The starting design was a 70-residue helical minibinder that rested its second and third helices against the target, a helicase-associated domain-containing protein from Porticoccus. All structures and binding effects here were computed, not measured.

Target sequence: MKDLDTKMEETTATPWDQWFEMLTAFKAEKGHCLVPHNYKTPEGYPLWYWVRKMCRDKAKGELSEDQIERLNSLKFVWDLQDLPWEKGFAALQIYKAEFGDCLVPDGYVTRDNYPLGLWTWKQRYFEGNYPREKYHRLADLGFVWDLREYAWDRMYAALEAYQKEYGDCLVPAGYIVEGGVDLSMWVTRQRSDLAHNYLTQVKLSKLNRLGFCWATADDLPHVLFVPRDNSKKSNISTSSRPL

Starting binder: GLNERIDAEVRRLIRETDALMAAKDLAGIKAVIVDAKRLIKKHSRSRYARRRLLEAFDYALELFVELDEQ

This is the structural model for those sequences.
Amino acid sequence: MKDLDTKMEETTATPWDQWFEMLTAFKAEKGHCLVPHNYKTPEGYPLWYWVRKMCRDKAKGELSEDQIERLNSLKFVWDLQDLPWEKGFAALQIYKAEFGDCLVPDGYVTRDNYPLGLWTWKQRYFEGNYPREKYHRLADLGFVWDLREYAWDRMYAALEAYQKEYGDCLVPAGYIVEGGVDLSMWVTRQRSDLAHNYLTQVKLSKLNRLGFCWATADDLPHVLFVPRDNSKKSNISTSSRPL
Amino acid sequence: GLNERIDAEVRRLIRETDALMAAKDLAGIKAVIVDAKRLIKKHSRSRYARRRLLEAFDYALELFVELDEQ
Repeated sequence: MKDLDTKMEETTATPWDQWFEMLTAFKAEKGHCLVPHNYKTPEGYPLWYWVRKMCRDKAKGELSEDQIERLNSLKFVWDLQDLPWEKGFAALQIYKAEFGDCLVPDGYVTRDNYPLGLWTWKQRYFEGNYPREKYHRLADLGFVWDLREYAWDRMYAALEAYQKEYGDCLVPAGYIVEGGVDLSMWVTRQRSDLAHNYLTQVKLSKLNRLGFCWATADDLPHVLFVPRDNSKKSNISTSSRPL
Repeated sequence: GLNERIDAEVRRLIRETDALMAAKDLAGIKAVIVDAKRLIKKHSRSRYARRRLLEAFDYALELFVELDEQ
């Protein structure tokens, strides 16, 4: 019985040229290179797996020009490798049109059952060289590559706005900012992150330049009870996204 | 060692994907993708593990898309 390790061992142990000869024979018999799912040659070689691997390897830039040209000479169909990406990108475009951003929640599934949350997650974990054209297409759409940095930057901007208005960073409990987040809780987390060495030097420097107060809640209880109300300004409604 | 255990996990994921594709079980293939994601995050410090498990992830996602279009 064949499994992935068996398929991988056969793929890596068998010379590329031998696989190419098998594909050539398939085309000679069938008239095309559209190797069916789970197809094995008469000798038992998993040709469908190798075909899909060639599509993936080209997308990663791991095929030589000679290998690509030889496959092109057979009218090899590369679309199988690009189809999953194009479907994900189209789904992301629809998401952005509906929700106004590319901040797809983890686990989000489109109405037609496409797992867009998994797709966007995978793009951020891409090993090696992300294809330049695809990177630019995602960037042009406003795709966020680092969600933690994006979230931190938004909360920092909220604290910056608070400091500009009130002249300090002494945020009272219950000061709600865009997205329904309590800014005072985020401030408390920065103190904890510094104490546990989770705060990067860049973030530490940015907070210090803003006049951030590193004193704990025990040192500043009176200040935290001073009412400061964000509700009198026009609340900027943030888009809620489905979960 | 670790690499051998990772190879075993990758073998399992692919076997499950192939069986679910044959059964035309779209939700099952999605569950395999989620499992691959969990394993990638668990072993995020190993370059070998990330590379191998991403191959299984990509395989399952490609078959999901292929099945969904049928």

The binder's helix 2 covered target L118, W121 and Y125, while helix 3 ran from target W121 and K122 across P115 and Y114 to P84 and K87. Salt bridges to target D106, K122 and E127 flanked this largely hydrophobic patch.

The first mutant combined L54->R and D58->W in helix 3, where L54 grazed target Y125 and E127, and D58 formed a salt bridge with target K122. Compared with the start, it showed a large loss of predicted affinity. No reliable bound arrangement emerged. Removing K122's partner while adding bulk and a positive charge nearby may have been responsible, but the two mutations could not be separated.

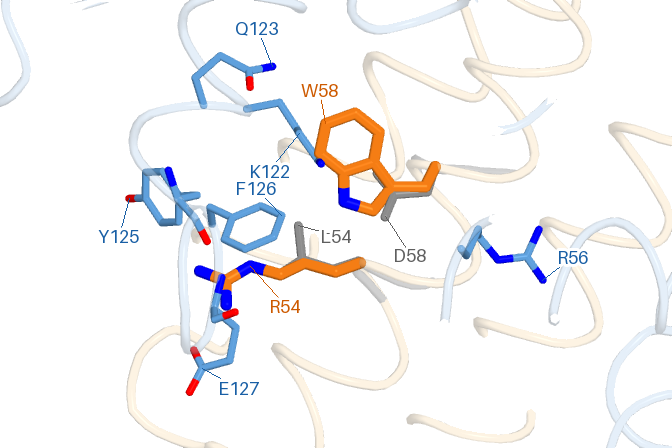
L54->R and D58->W laid onto the earlier pose near target K122, Y125 and E127, with old side chains gray, new ones orange and target residues blue. The close-ups each come from a single predicted structure, whose polar contacts are dashed; the description keeps to bonds found in a majority of the models.

K30->Y replaced a helix 2 lysine that only brushed target V109. With this change, recognition of the target was predicted to improve greatly. The tyrosine lay against target V109, P115 and L118, and its ring probably covered these nonpolar residues better than a flexible, charged side chain could. Binder D68 also gained a hydrogen bond to target N113. This became the best design so far.

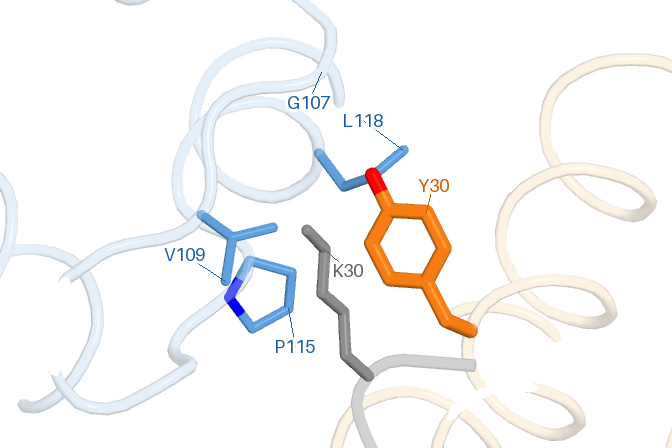
K30->Y beside target V109, P115 and L118.

Next came K41->E in helix 2 and F64->H in helix 3, at residues touching target W121 and P115, respectively. The mutant behaved as an improved binder in the predictions, and both mutations were carried forward. E41 stayed against W121 and added a hydrogen bond to it, despite sitting near the like charge of target D106, while H64 kept the P115 contact. Either mutation could have supplied the gain.

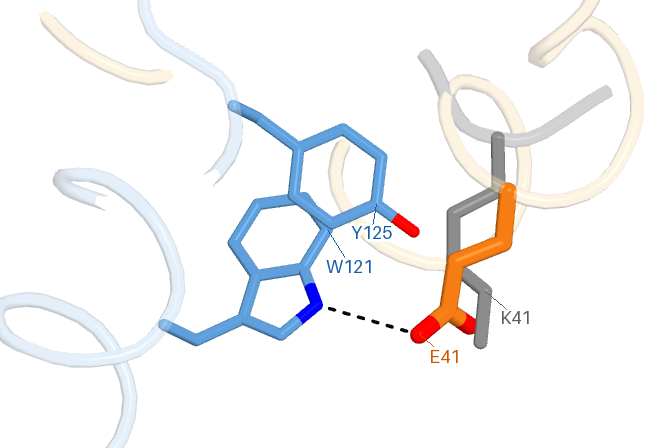
K41->E beside target W121 and Y125.

V34->Y changed a helix 2 contact with target L118, and its partner L61->V changed a helix 3 contact with target P115. Together they were predicted to disfavor binding and were dropped. Y34 still touched only L118, whereas V61 had no lasting hold on the target. Shortening residue 61 plausibly cost useful packing, though the bulkier tyrosine may have contributed.

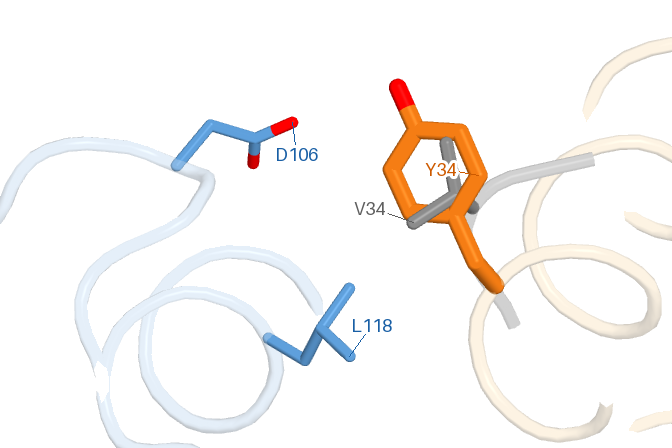
V34->Y beside target D106 and L118.

E9->L, away from the interface in helix 1, was paired with D68->V, at the helix 3 residue hydrogen-bonded to target N113. Relative to the best design so far, predicted affinity was essentially unchanged, and neither was kept. L9 stayed clear of the target and V68 touched N113 without the hydrogen bond, suggesting that this bond was dispensable.

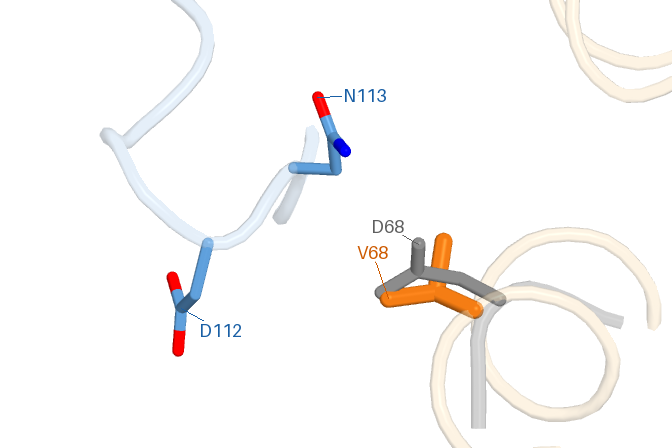
D68->V beside target D112 and N113.

E41->K restored the original lysine where glutamate had hydrogen-bonded to target W121, while L54->F enlarged a leucine now resting on target K122 and Y125. With both in place, recognition was expected to continue about as before, so the pair was set aside. K41 touched W121 without the hydrogen bond, and F54 spread across target W121, K122, Y125 and F126. Binder R50 lost its salt bridge to target E127. Gains and losses may have cancelled, or each may have mattered little.

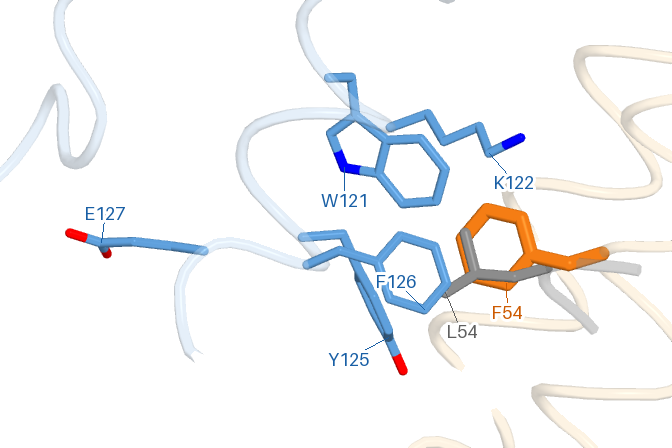
L54->F among target W121, K122, Y125 and F126.

K37->W and E69->M each replaced a salt-bridging residue: K37 in helix 2 paired with target D106 and leaned on W121, while E69 in helix 3 paired with target K87 and touched P36. The mutant was modelled as a compromised binder and discarded. W37 contacted target D106, L118 and W121, but M69 only skimmed the surface. The binder shifted, separating its Y30 from target L118 and its H64 from target P115. One or both charge pairs probably helped hold it in position.

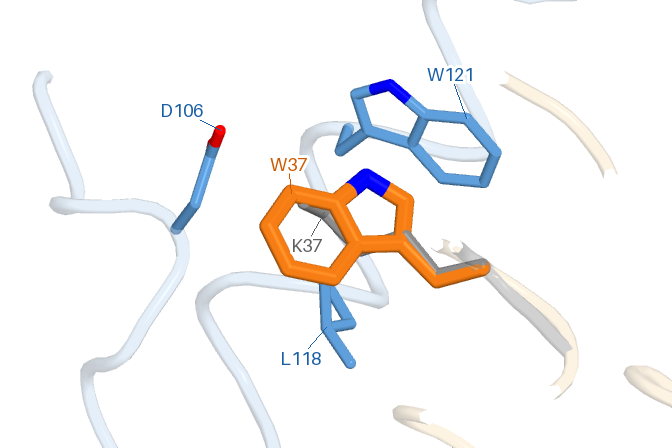
K37->W near target D106, L118 and W121, with the old binder laid onto the new pose.

E41->M altered the hydrogen-bonding partner of target W121, and E62->V a helix 3 residue resting on target P84. These mutations had a roughly neutral influence on computed binding and were not retained. M41 touched target W121 and Y125, and V62 touched target L34 and P84. Extra nonpolar contact here apparently offered no net advantage over the glutamates.

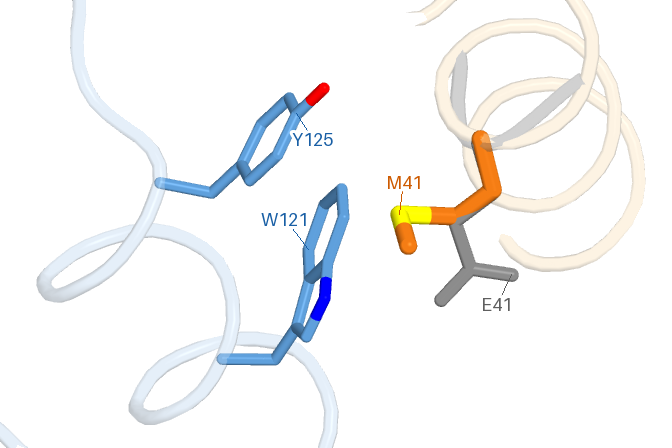
E41->M near target W121 and Y125, with the old binder laid onto the new pose.

L54->I moved the branch point of the side chain lying against target K122 and Y125. Compared with the best design so far, the mutant showed no real change in predicted affinity, and leucine stayed. Isoleucine held only the K122 contact, so reaching Y125 from here seemed unimportant.

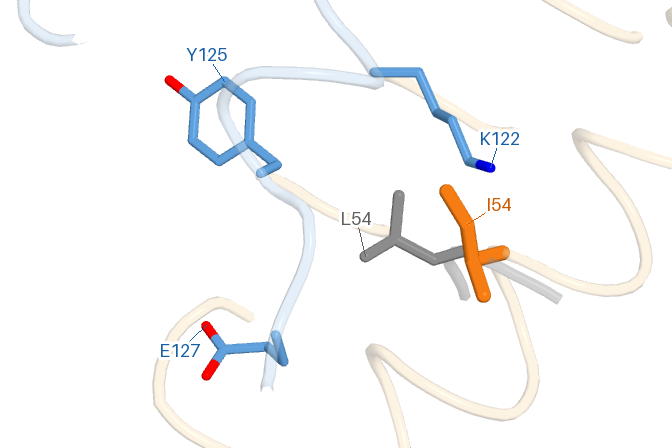
L54->I beside target K122, Y125 and E127.

I40->E put a charge at a helix 2 position nestled against target W121 and Y125. With this mutation, recognition was predicted to deteriorate, and it was rejected. E40 kept W121 but lost Y125, and the binder moved on the target. A carboxylate is costly to strip of water and was probably a poor match for those aromatic rings.

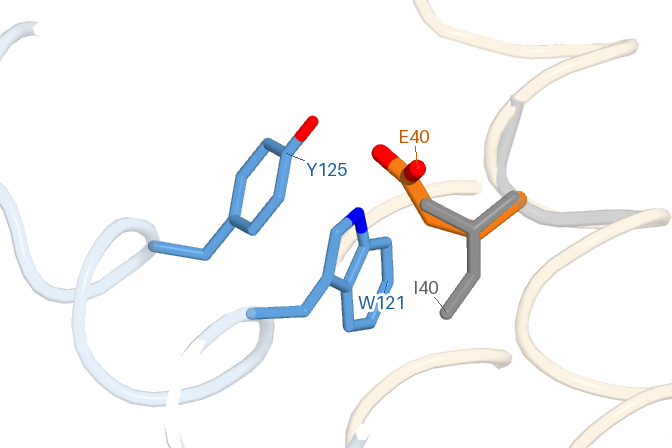
I40->E near target W121 and Y125, with the old binder laid onto the new pose.

M21->Y changed a helix 1 residue with no persistent target contact. In the calculations, this mutant behaved as a binder equivalent to the best design so far and was not adopted. The tyrosine did not engage the target either, which likely explained the result.

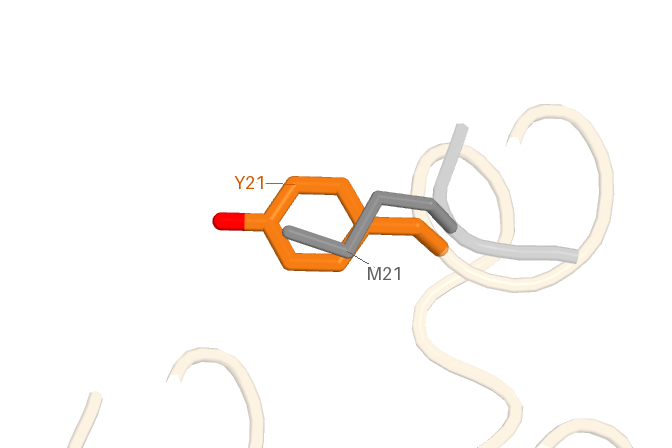
M21->Y, with no target residue close enough to be drawn.

R50->P and F57->V both fell in helix 3, where R50 paired with target E127 and F57 sat against target L118, W121 and K122. The combination disfavored predicted binding and was left behind. P50 touched target Y125 but could not form the salt bridge, and V57 scarcely reached W121 and K122. Losing a central aromatic ring was a plausible cause, as were the missing charge pair and proline's tendency to disrupt helices.

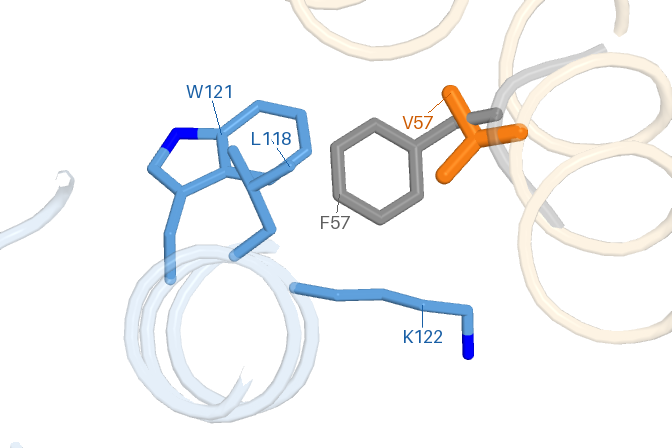
F57->V beside target L118, W121 and K122.

L61->F enlarged the helix 3 residue on target P115, while D68->A trimmed the one hydrogen-bonded to target N113. Against the best design so far, the binder carrying both showed a gain in predicted affinity and took its place. F61 reached target Y114, P115, L118 and W119, whereas A68 made only glancing contact with target D112 and N113. Binder I40 also gained contact with target F126 and a backbone hydrogen bond to Y125. Broader aromatic packing seemed the likeliest explanation, although F61 was not tested alone.

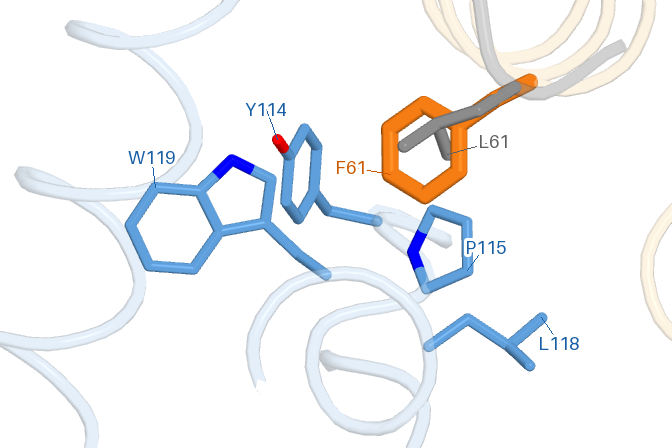
L61->F among target Y114, P115, L118 and W119.

L54->E introduced an acid where leucine now touched target K122 and F126. Recognition was expected to remain much the same, and the mutation was not kept. E54 preserved both contacts and added a salt bridge to K122, whose benefit may have been offset by the cost of partly burying a charge.

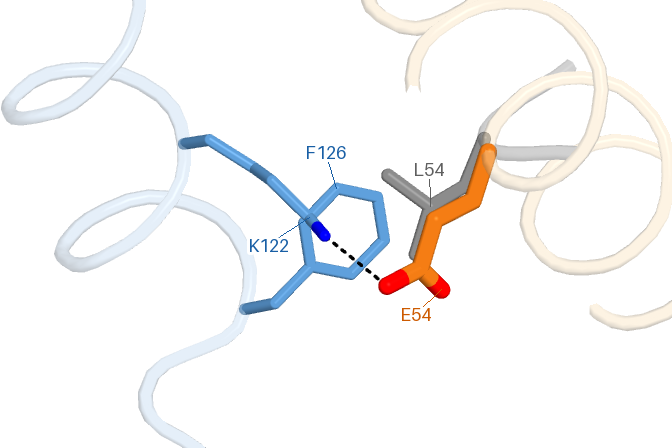
L54->E beside target K122 and F126.

L54->V shortened that same leucine against target K122 and F126. The mutant was predicted to bind about as well as the best design so far, which stayed unchanged. Valine retained only F126, again suggesting that little depended on the exact packing here.

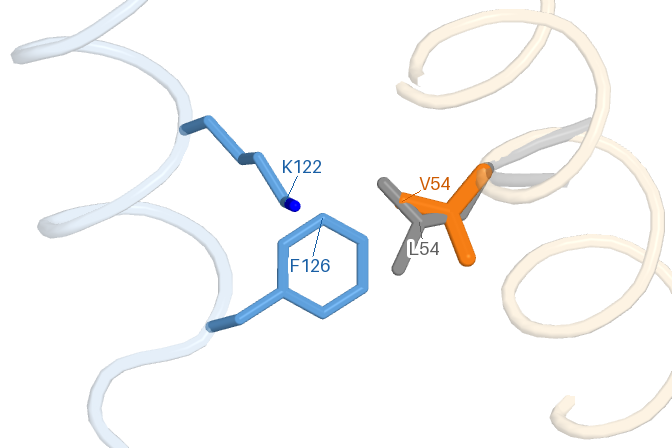
L54->V beside target K122 and F126.

The best design overall carried K30->Y, K41->E, L61->F, F64->H and D68->A, and its predicted binding was far better than that of the start.

Final binder: GLNERIDAEVRRLIRETDALMAAKDLAGIYAVIVDAKRLIEKHSRSRYARRRLLEAFDYAFELHVELAEQ

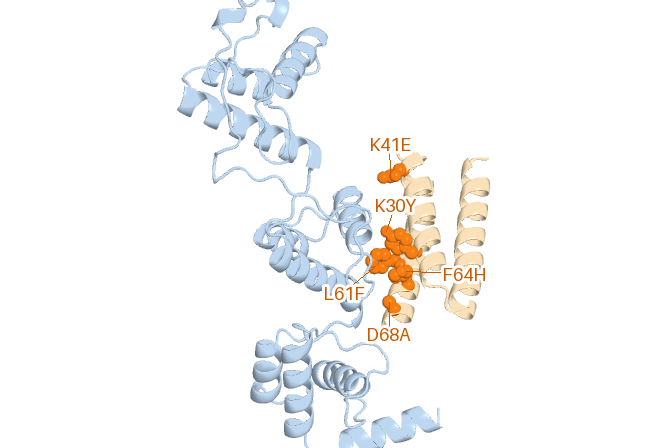
The final complex, with the target pale blue, the binder pale orange and side chains that differ from the start as orange spheres.

For this target, the predictions favored hydrophobic and aromatic coverage of its surface from V109, Y114 and P115 through L118 and W121 to Y125 and F126. On the binder, the clearest cases were tyrosine at 30 and nonpolar isoleucine at 40. Paired mutations also supported phenylalanines at 57 and 61, with I33 and V34 completing the packing on target L118. Around that core, the favored design kept binder K37, D58 and E69 paired with target D106, K122 and K87, respectively.

Binder E41 and H64 were favored as a pair, although lysine and methionine at 41 did about as well in other combinations. Position 54 accepted several nonpolar residues or glutamate, 68 did not appear to need its hydrogen bond, and the helix 1 changes made no evident difference. The predictions argued against an acid at 40 and, less certainly because the mutations came in pairs, against shrinking 57 or 61, putting tyrosine at 34, proline at 50 or arginine at 54, or trading the salt bridges at 37, 58 and 69 for large nonpolar side chains.